Researcher: The target is a response regulator receiver domain protein. The site is largely loops and helix ends, where greasy side chains lie among polar backbone groups. How can a nanobody cover both, when burying a polar group costs it its hydrogen bonds to water?

Target sequence: MLKILLVRRDADSLSSLSSALGGYKEVELETASSGEEALTLLSGRTADLVVADENLGDMTGIELSRRLVNVNPMINCAVVSSLSPEEFHEATEGLGIMSQLPEHSTAHDAEIVISTLKCIKGILD

Starting nanobody: QVQLQESGGGLVQAGGSLRLSCAASGNKLSFYRVGWYRQAPGKEREFVAGIGDVGTGYADSVKGRFTISRDNAKNTVYLQMNSLKPEDTAVYYCAARKHYPPNFYWGQGTQVTVSS

The predicted pose of the binder on its target:
Amino acid sequence: MLKILLVRRDADSLSSLSSALGGYKEVELETASSGEEALTLLSGRTADLVVADENLGDMTGIELSRRLVNVNPMINCAVVSSLSPEEFHEATEGLGIMSQLPEHSTAHDAEIVISTLKCIKGILD
Amino acid sequence: QVQLQESGGGLVQAGGSLRLSCAASGNKLSFYRVGWYRQAPGKEREFVAGIGDVGTGYADSVKGRFTISRDNAKNTVYLQMNSLKPEDTAVYYCAARKHYPPNFYWGQGTQVTVSS
């Protein structure tokens, strides 16, 4: 069972990605509506992956990933960002971000996220 | 490729202390973020504590009682567990996570049993 926390400001945000992730039987998907809500949830339980929207209202997804290091440095992050790959790499260096997601993430991006997460955790099938 | 071996588990009375060790071979633990996880019978594996380049993190249930530390000269990470409660009974696993790619490497686990 892969535990994924999707962090998005509005229920309409990342709806295609959310629906696709929720369709995987090996995925337990939960949601949070802000960076602070996500940090609070994760102080009391584990997640395998945080998927964060670019702008959460109270902080950016990149800022959330920085804050997570002090809560649980073992959590993986996938972050929506409009930065170029080079700019994203520089902005997230040292954070161990699993992947950069496009602003209009799709079911294909969900497939890539799930397969990547399984690979890095050593889970096959 | 890093290999991890936990030790220091055992039976202890409530209120007691144990120190777990996670000794690494095959690579330096200073290149990794390292965490302790635990799994009680019939429960899912849960995060306990982690140590990375910039800091440490703890589950709320263990804050103030458990301390994670690293000794790079011995290539070992420790979990000092104080004020143990029966609820802390579990198999404790060490995990190492690369910076990039963020692959996980797991130890075999060590049993901690806290009697009342």

Modeller: All structures and effects of swaps here are computed, not measured. Numbering is sequential along each chain, with no antibody scheme. At the start, binder Arg33 in CDR1 and Arg97 in CDR3 hydrogen-bond to the target's loop backbone, while binder Phe104 rests against target Met74 and Lys121.

Researcher: What does G55V+G57T, in CDR2, do to affinity?

Modeller: It raises predicted affinity, and this mutant becomes the running best. Both glycines only graze the target. Now binder Val55 lies against target Asn70, while binder Thr57 meets target Asn72 and hydrogen-bonds to the Val71 backbone. Framework Glu44 also trades a salt bridge with target Lys3 for contact with Met1. The new side chains plausibly fill unused space, though neither earns the credit alone.

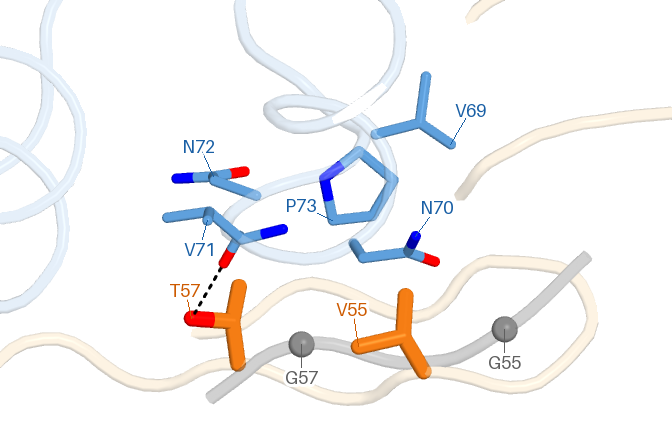
G55V+G57T beside target Asn70, Val71 and Asn72, with old side chains gray, new ones orange and target residues blue. Dashes in these pictures mark polar contacts in a single prediction; the discussion ignores those that don't recur across predictions.

Researcher: Does G50V+T57V, also in CDR2, weaken or strengthen the grip?

Modeller: It greatly weakens the modelled grip. Binder Val50 presses on target Pro73 and Met74, which glycine only brushes. Binder Val57 resembles threonine in shape but lacks the hydroxyl, and the bond to target Val71 disappears. Crowding, the missing bond or both could be responsible.

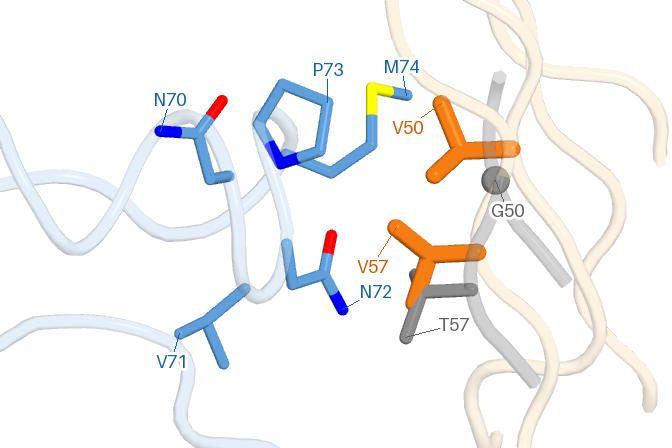
G50V+T57V with target Val71, Asn72, Pro73 and Met74.

Researcher: How does G35N+H99F fare against the running best?

Modeller: Far worse in prediction, with no reliable placement on the target. Before the swaps, Gly35 in CDR1 skims target Met74, and His99 in CDR3 hydrogen-bonds to the backbone of target Gly94. A phenylalanine ring cannot make that bond, and asparagine may not fit, but the effects cannot be separated.

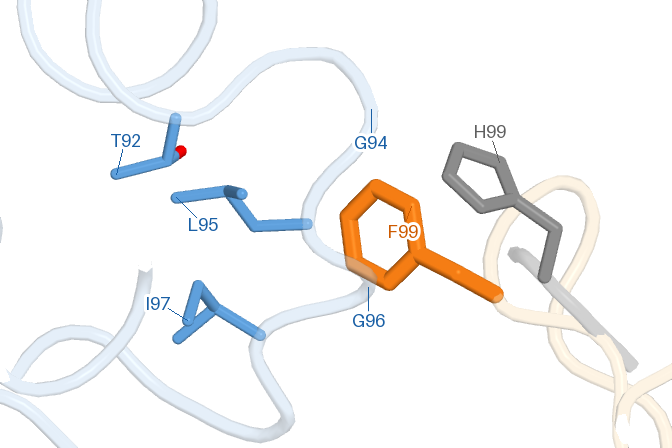
H99F, overlaid on the earlier design's pose, near target Gly94, Leu95 and Gly96.

Researcher: Would I51E bind more weakly or more strongly?

Modeller: Much more weakly, by prediction. Either residue at this CDR2 position hardly reaches target Pro73, so the contacts don't explain it. This isoleucine usually faces a nanobody's core, where a charge could unsettle the loop.

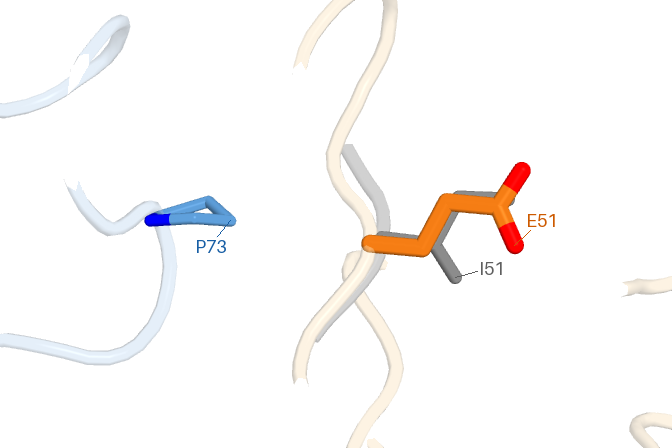
I51E near target Pro73.

Researcher: What does N103L+F104Y, in CDR3, do to affinity?

Modeller: It lowers computed affinity. Binder Leu103 settles against target Ile120, which asparagine scarcely reaches. Binder Tyr104 adds hydrogen bonds to target Asn76 and the Met74 backbone, but gives up phenylalanine's packing against Ile120. The added contacts apparently don't compensate.

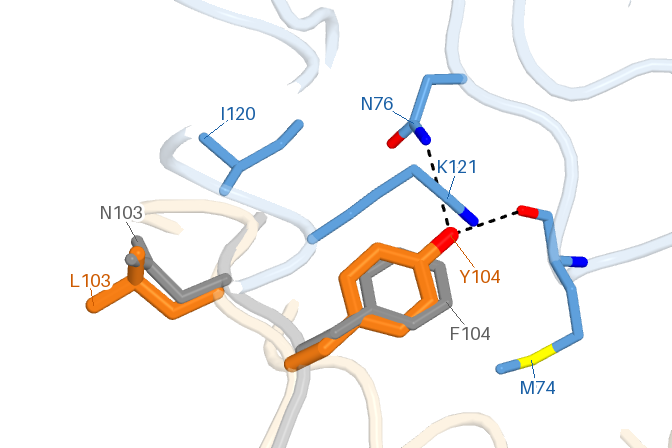
N103L+F104Y with target Met74, Asn76, Ile120 and Lys121.

Researcher: Does R33L+G35S, in CDR1, loosen or tighten the hold?

Modeller: It loosens the predicted hold sharply, leaving no convincing bound arrangement. Binder Arg33 lies along target Val69 and Pro73 and hydrogen-bonds to the backbone of Pro73 and Leu95. Leucine cannot supply those bonds, a likely cost, although serine at binder position 35 may contribute.

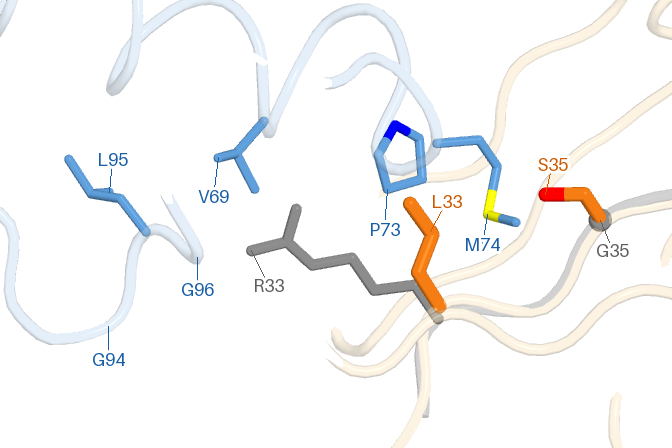
R33L+G35S, overlaid on the earlier design's pose, near target Val69, Pro73, Met74 and Leu95.

Researcher: How does F104Y alone compare with the running best?

Modeller: It is predicted to fare worse. Binder Tyr104 again gains bonds to target Met74 and Asn76 and loses packing against Ile120, so this swap is unfavorable even without N103L. Its hydroxyl may cost more to pull from water than the new bonds repay.

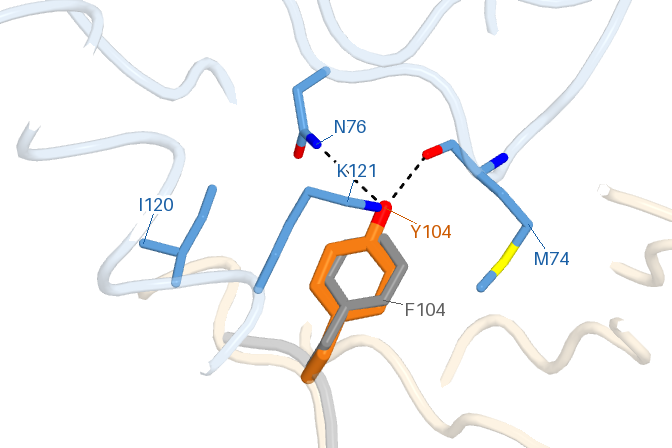
F104Y among target Met74, Asn76, Ile120 and Lys121.

Researcher: Would P102W, in CDR3, bind more weakly or more strongly?

Modeller: Much weaker binding is expected. Binder Pro102 sits against target Ile120, and tryptophan also reaches Gly96, Met98 and Thr116. Meanwhile framework Glu44 and Lys63 lose their bonds to the backbone of target Met1 and Ser43. The bulky ring may tilt the binder, or the loop may need proline's rigidity.

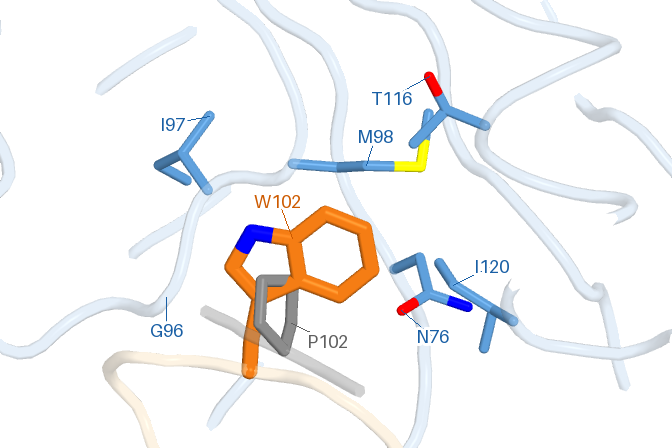
P102W with target Gly96, Met98, Thr116 and Ile120.

Researcher: What does T57D do to affinity?

Modeller: Predicted affinity falls steeply, and no dependable complex emerges. Binder Thr57 probably donates its hydrogen bond to the carbonyl of target Val71. Charged aspartate has no hydrogen to donate and would face an electron-rich oxygen.

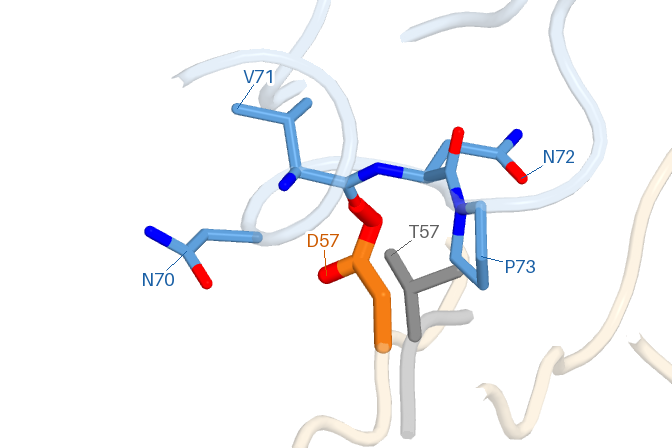
T57D near target Val71 and Asn72.

Researcher: Does G50Q weaken or strengthen the grip?

Modeller: It severely weakens the computed grip, leaving the binder's placement uncertain. Binder Gly50 lies just within reach of target Pro73 and Met74. This lone swap suggests that those residues need the room glycine leaves, consistent with the earlier valine mutant.

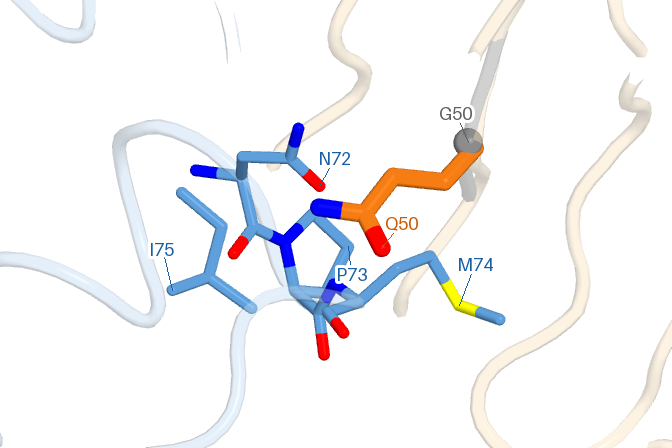
G50Q, overlaid on the earlier design's pose, beside target Pro73 and Met74.

Researcher: How does P101S, in CDR3, fare?

Modeller: Better in prediction, so it joins G55V+G57T in the running best. Binder Pro101 has no steady contact, and serine only grazes target Gly96. Nearby, however, binder Arg97 gains bonds to the backbone of target Pro73 and Ile75, and the backbone of binder Pro102 bonds to target Asn76. In exchange, binder His99 loses its bond to target Gly94, and binder Phe104 loses its backbone bond to target Ile120 and its packing against Lys121. Removing proline probably lets the loop reseat.

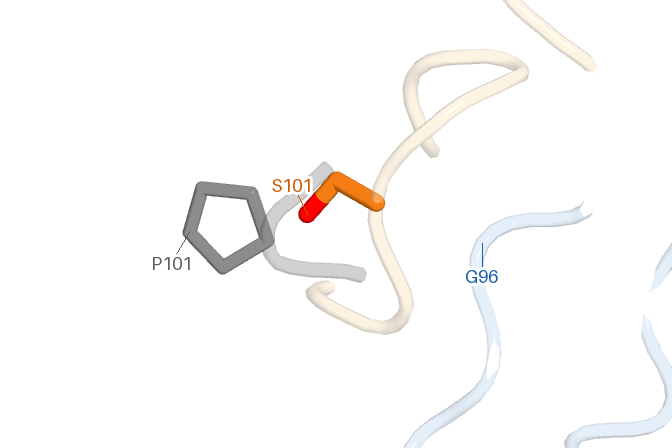
P101S near target Gly96.

Researcher: Would R97F+Y100N bind more weakly than that running best, or more strongly?

Modeller: Far more weakly, as modelled, with no credible docking. Binder Arg97 rests on target Met74 and bonds to Asn76 and the backbone of Pro73, Ile75 and Gly96, whereas binder Tyr100 only brushes target Gly94 and Gly96. Losing arginine's network is the likelier cause, though the pairing leaves that unproven.

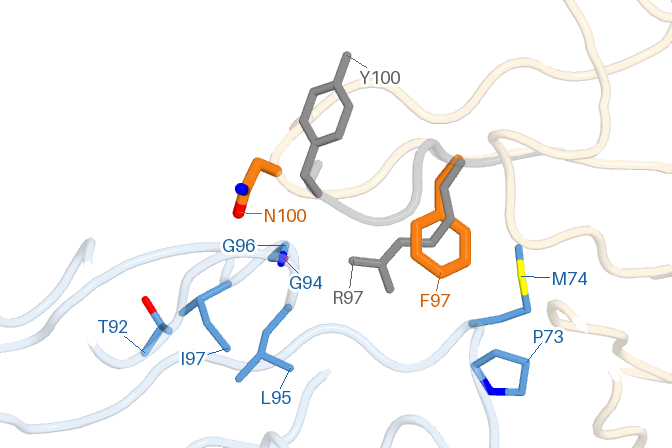
R97F+Y100N, overlaid on the earlier design's pose, near target Pro73, Met74, Gly94 and Gly96.

Researcher: What does T57G+Y100F do to affinity?

Modeller: It lowers expected affinity. Returning binder position 57 to glycine removes the bond to target Val71 and the packing against Asn72. Binder Arg33 and Val55 also lose packing against target Val69 and Pro73, respectively. Binder position 100 stays peripheral with either ring, so suspicion falls mainly on the missing threonine.

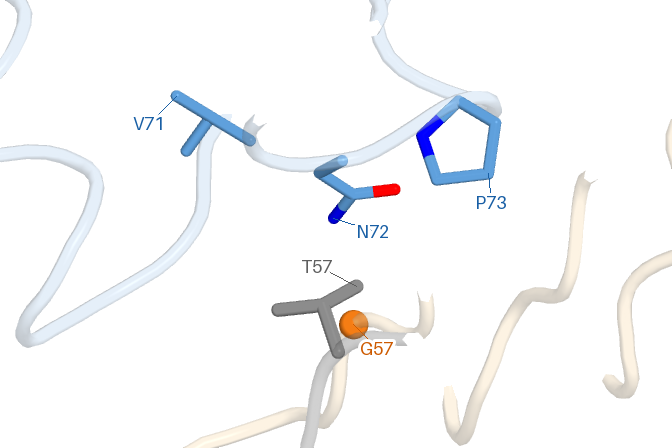
T57G beside target Val71, Asn72 and Pro73.

Researcher: Does G52S+V55I, in CDR2, weaken or strengthen the grip?

Modeller: Neither: the predicted grip is essentially unchanged, and the running best stays. Binder Ser52 meets target Pro73 more fully than glycine does, and binder Ile55 adds target Val71 to valine's contacts with Asn70 and Pro73. This modest extra bulk seems tolerated without benefit.

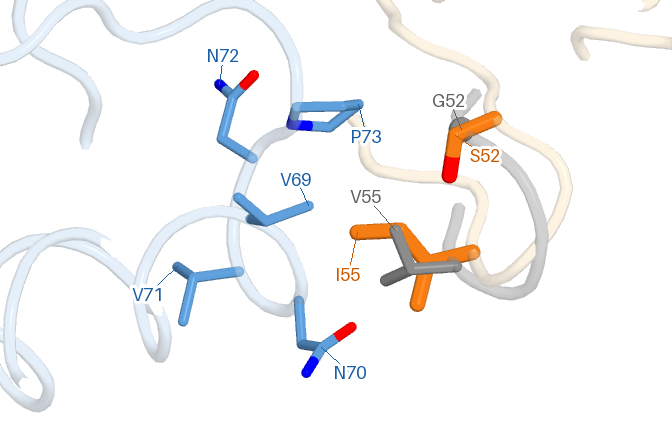
G52S+V55I with target Asn70, Val71 and Pro73.

Researcher: How does G50P+G52N fare?

Modeller: Far worse, by prediction. Both new residues press on target Pro73, which the glycines only skim, and binder Pro50 also meets target Asn72. Yet binder Val55 loses its packing against target Asn70 and Pro73, as does binder Thr57 against target Asn72. Added bulk or proline's constrained backbone may displace CDR2.

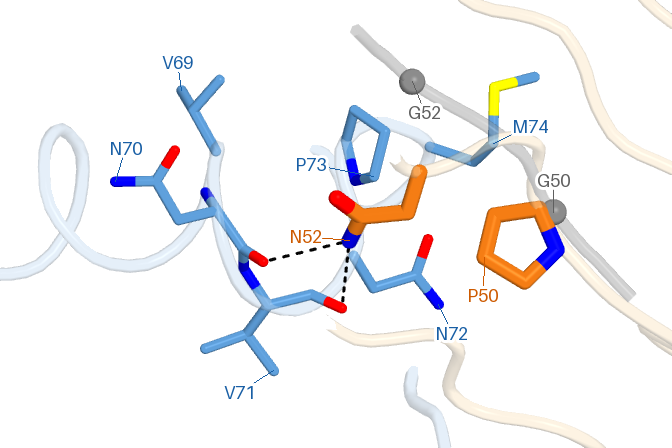
G50P+G52N, with the old binder overlaid on the new pose, near target Asn70, Asn72 and Pro73.

Researcher: Which design is best overall?

Modeller: The G55V+G57T+P101S mutant, which is predicted to bind far better than the start and has a confidently modelled interface.

Final sequence: QVQLQESGGGLVQAGGSLRLSCAASGNKLSFYRVGWYRQAPGKEREFVAGIGDVVTTYADSVKGRFTISRDNAKNTVYLQMNSLKPEDTAVYYCAARKHYSPNFYWGQGTQVTVSS

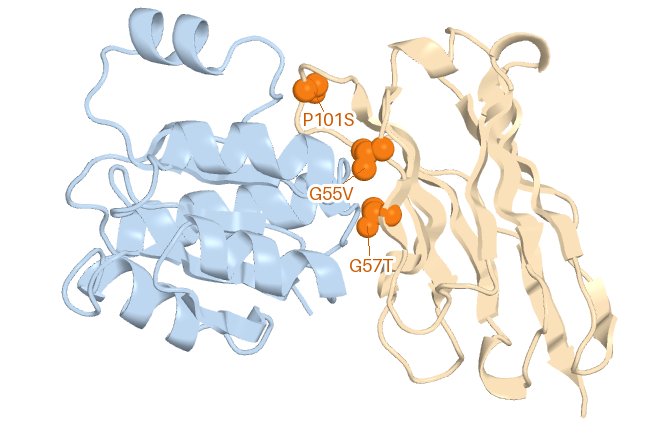
The whole final complex, with the target pale blue, the binder pale orange and side chains that differ from the start as orange spheres.

Researcher: What does this target want from a binder?

Modeller: The predictions favor hydrogen-bond donors aimed at the target's loop backbone: arginines at binder positions 33 and 97, and threonine at 57. Around them they favor nonpolar packing, with binder Val55 on target Asn70 and Pro73, binder Phe47 and Phe104 on target Met74, and binder Pro102 on target Met98. They also prefer glycine at binder position 50, and serine over proline at 101.

In the binder, they disfavor acidic residues at 51 and 57, bulk at 50, tryptophan at 102 and tyrosine at 104. Keeping Gly35 looks prudent, though it, like the arginines, changes only in paired swaps. Extra contacts alone do not assure better predicted binding, especially when they displace existing ones.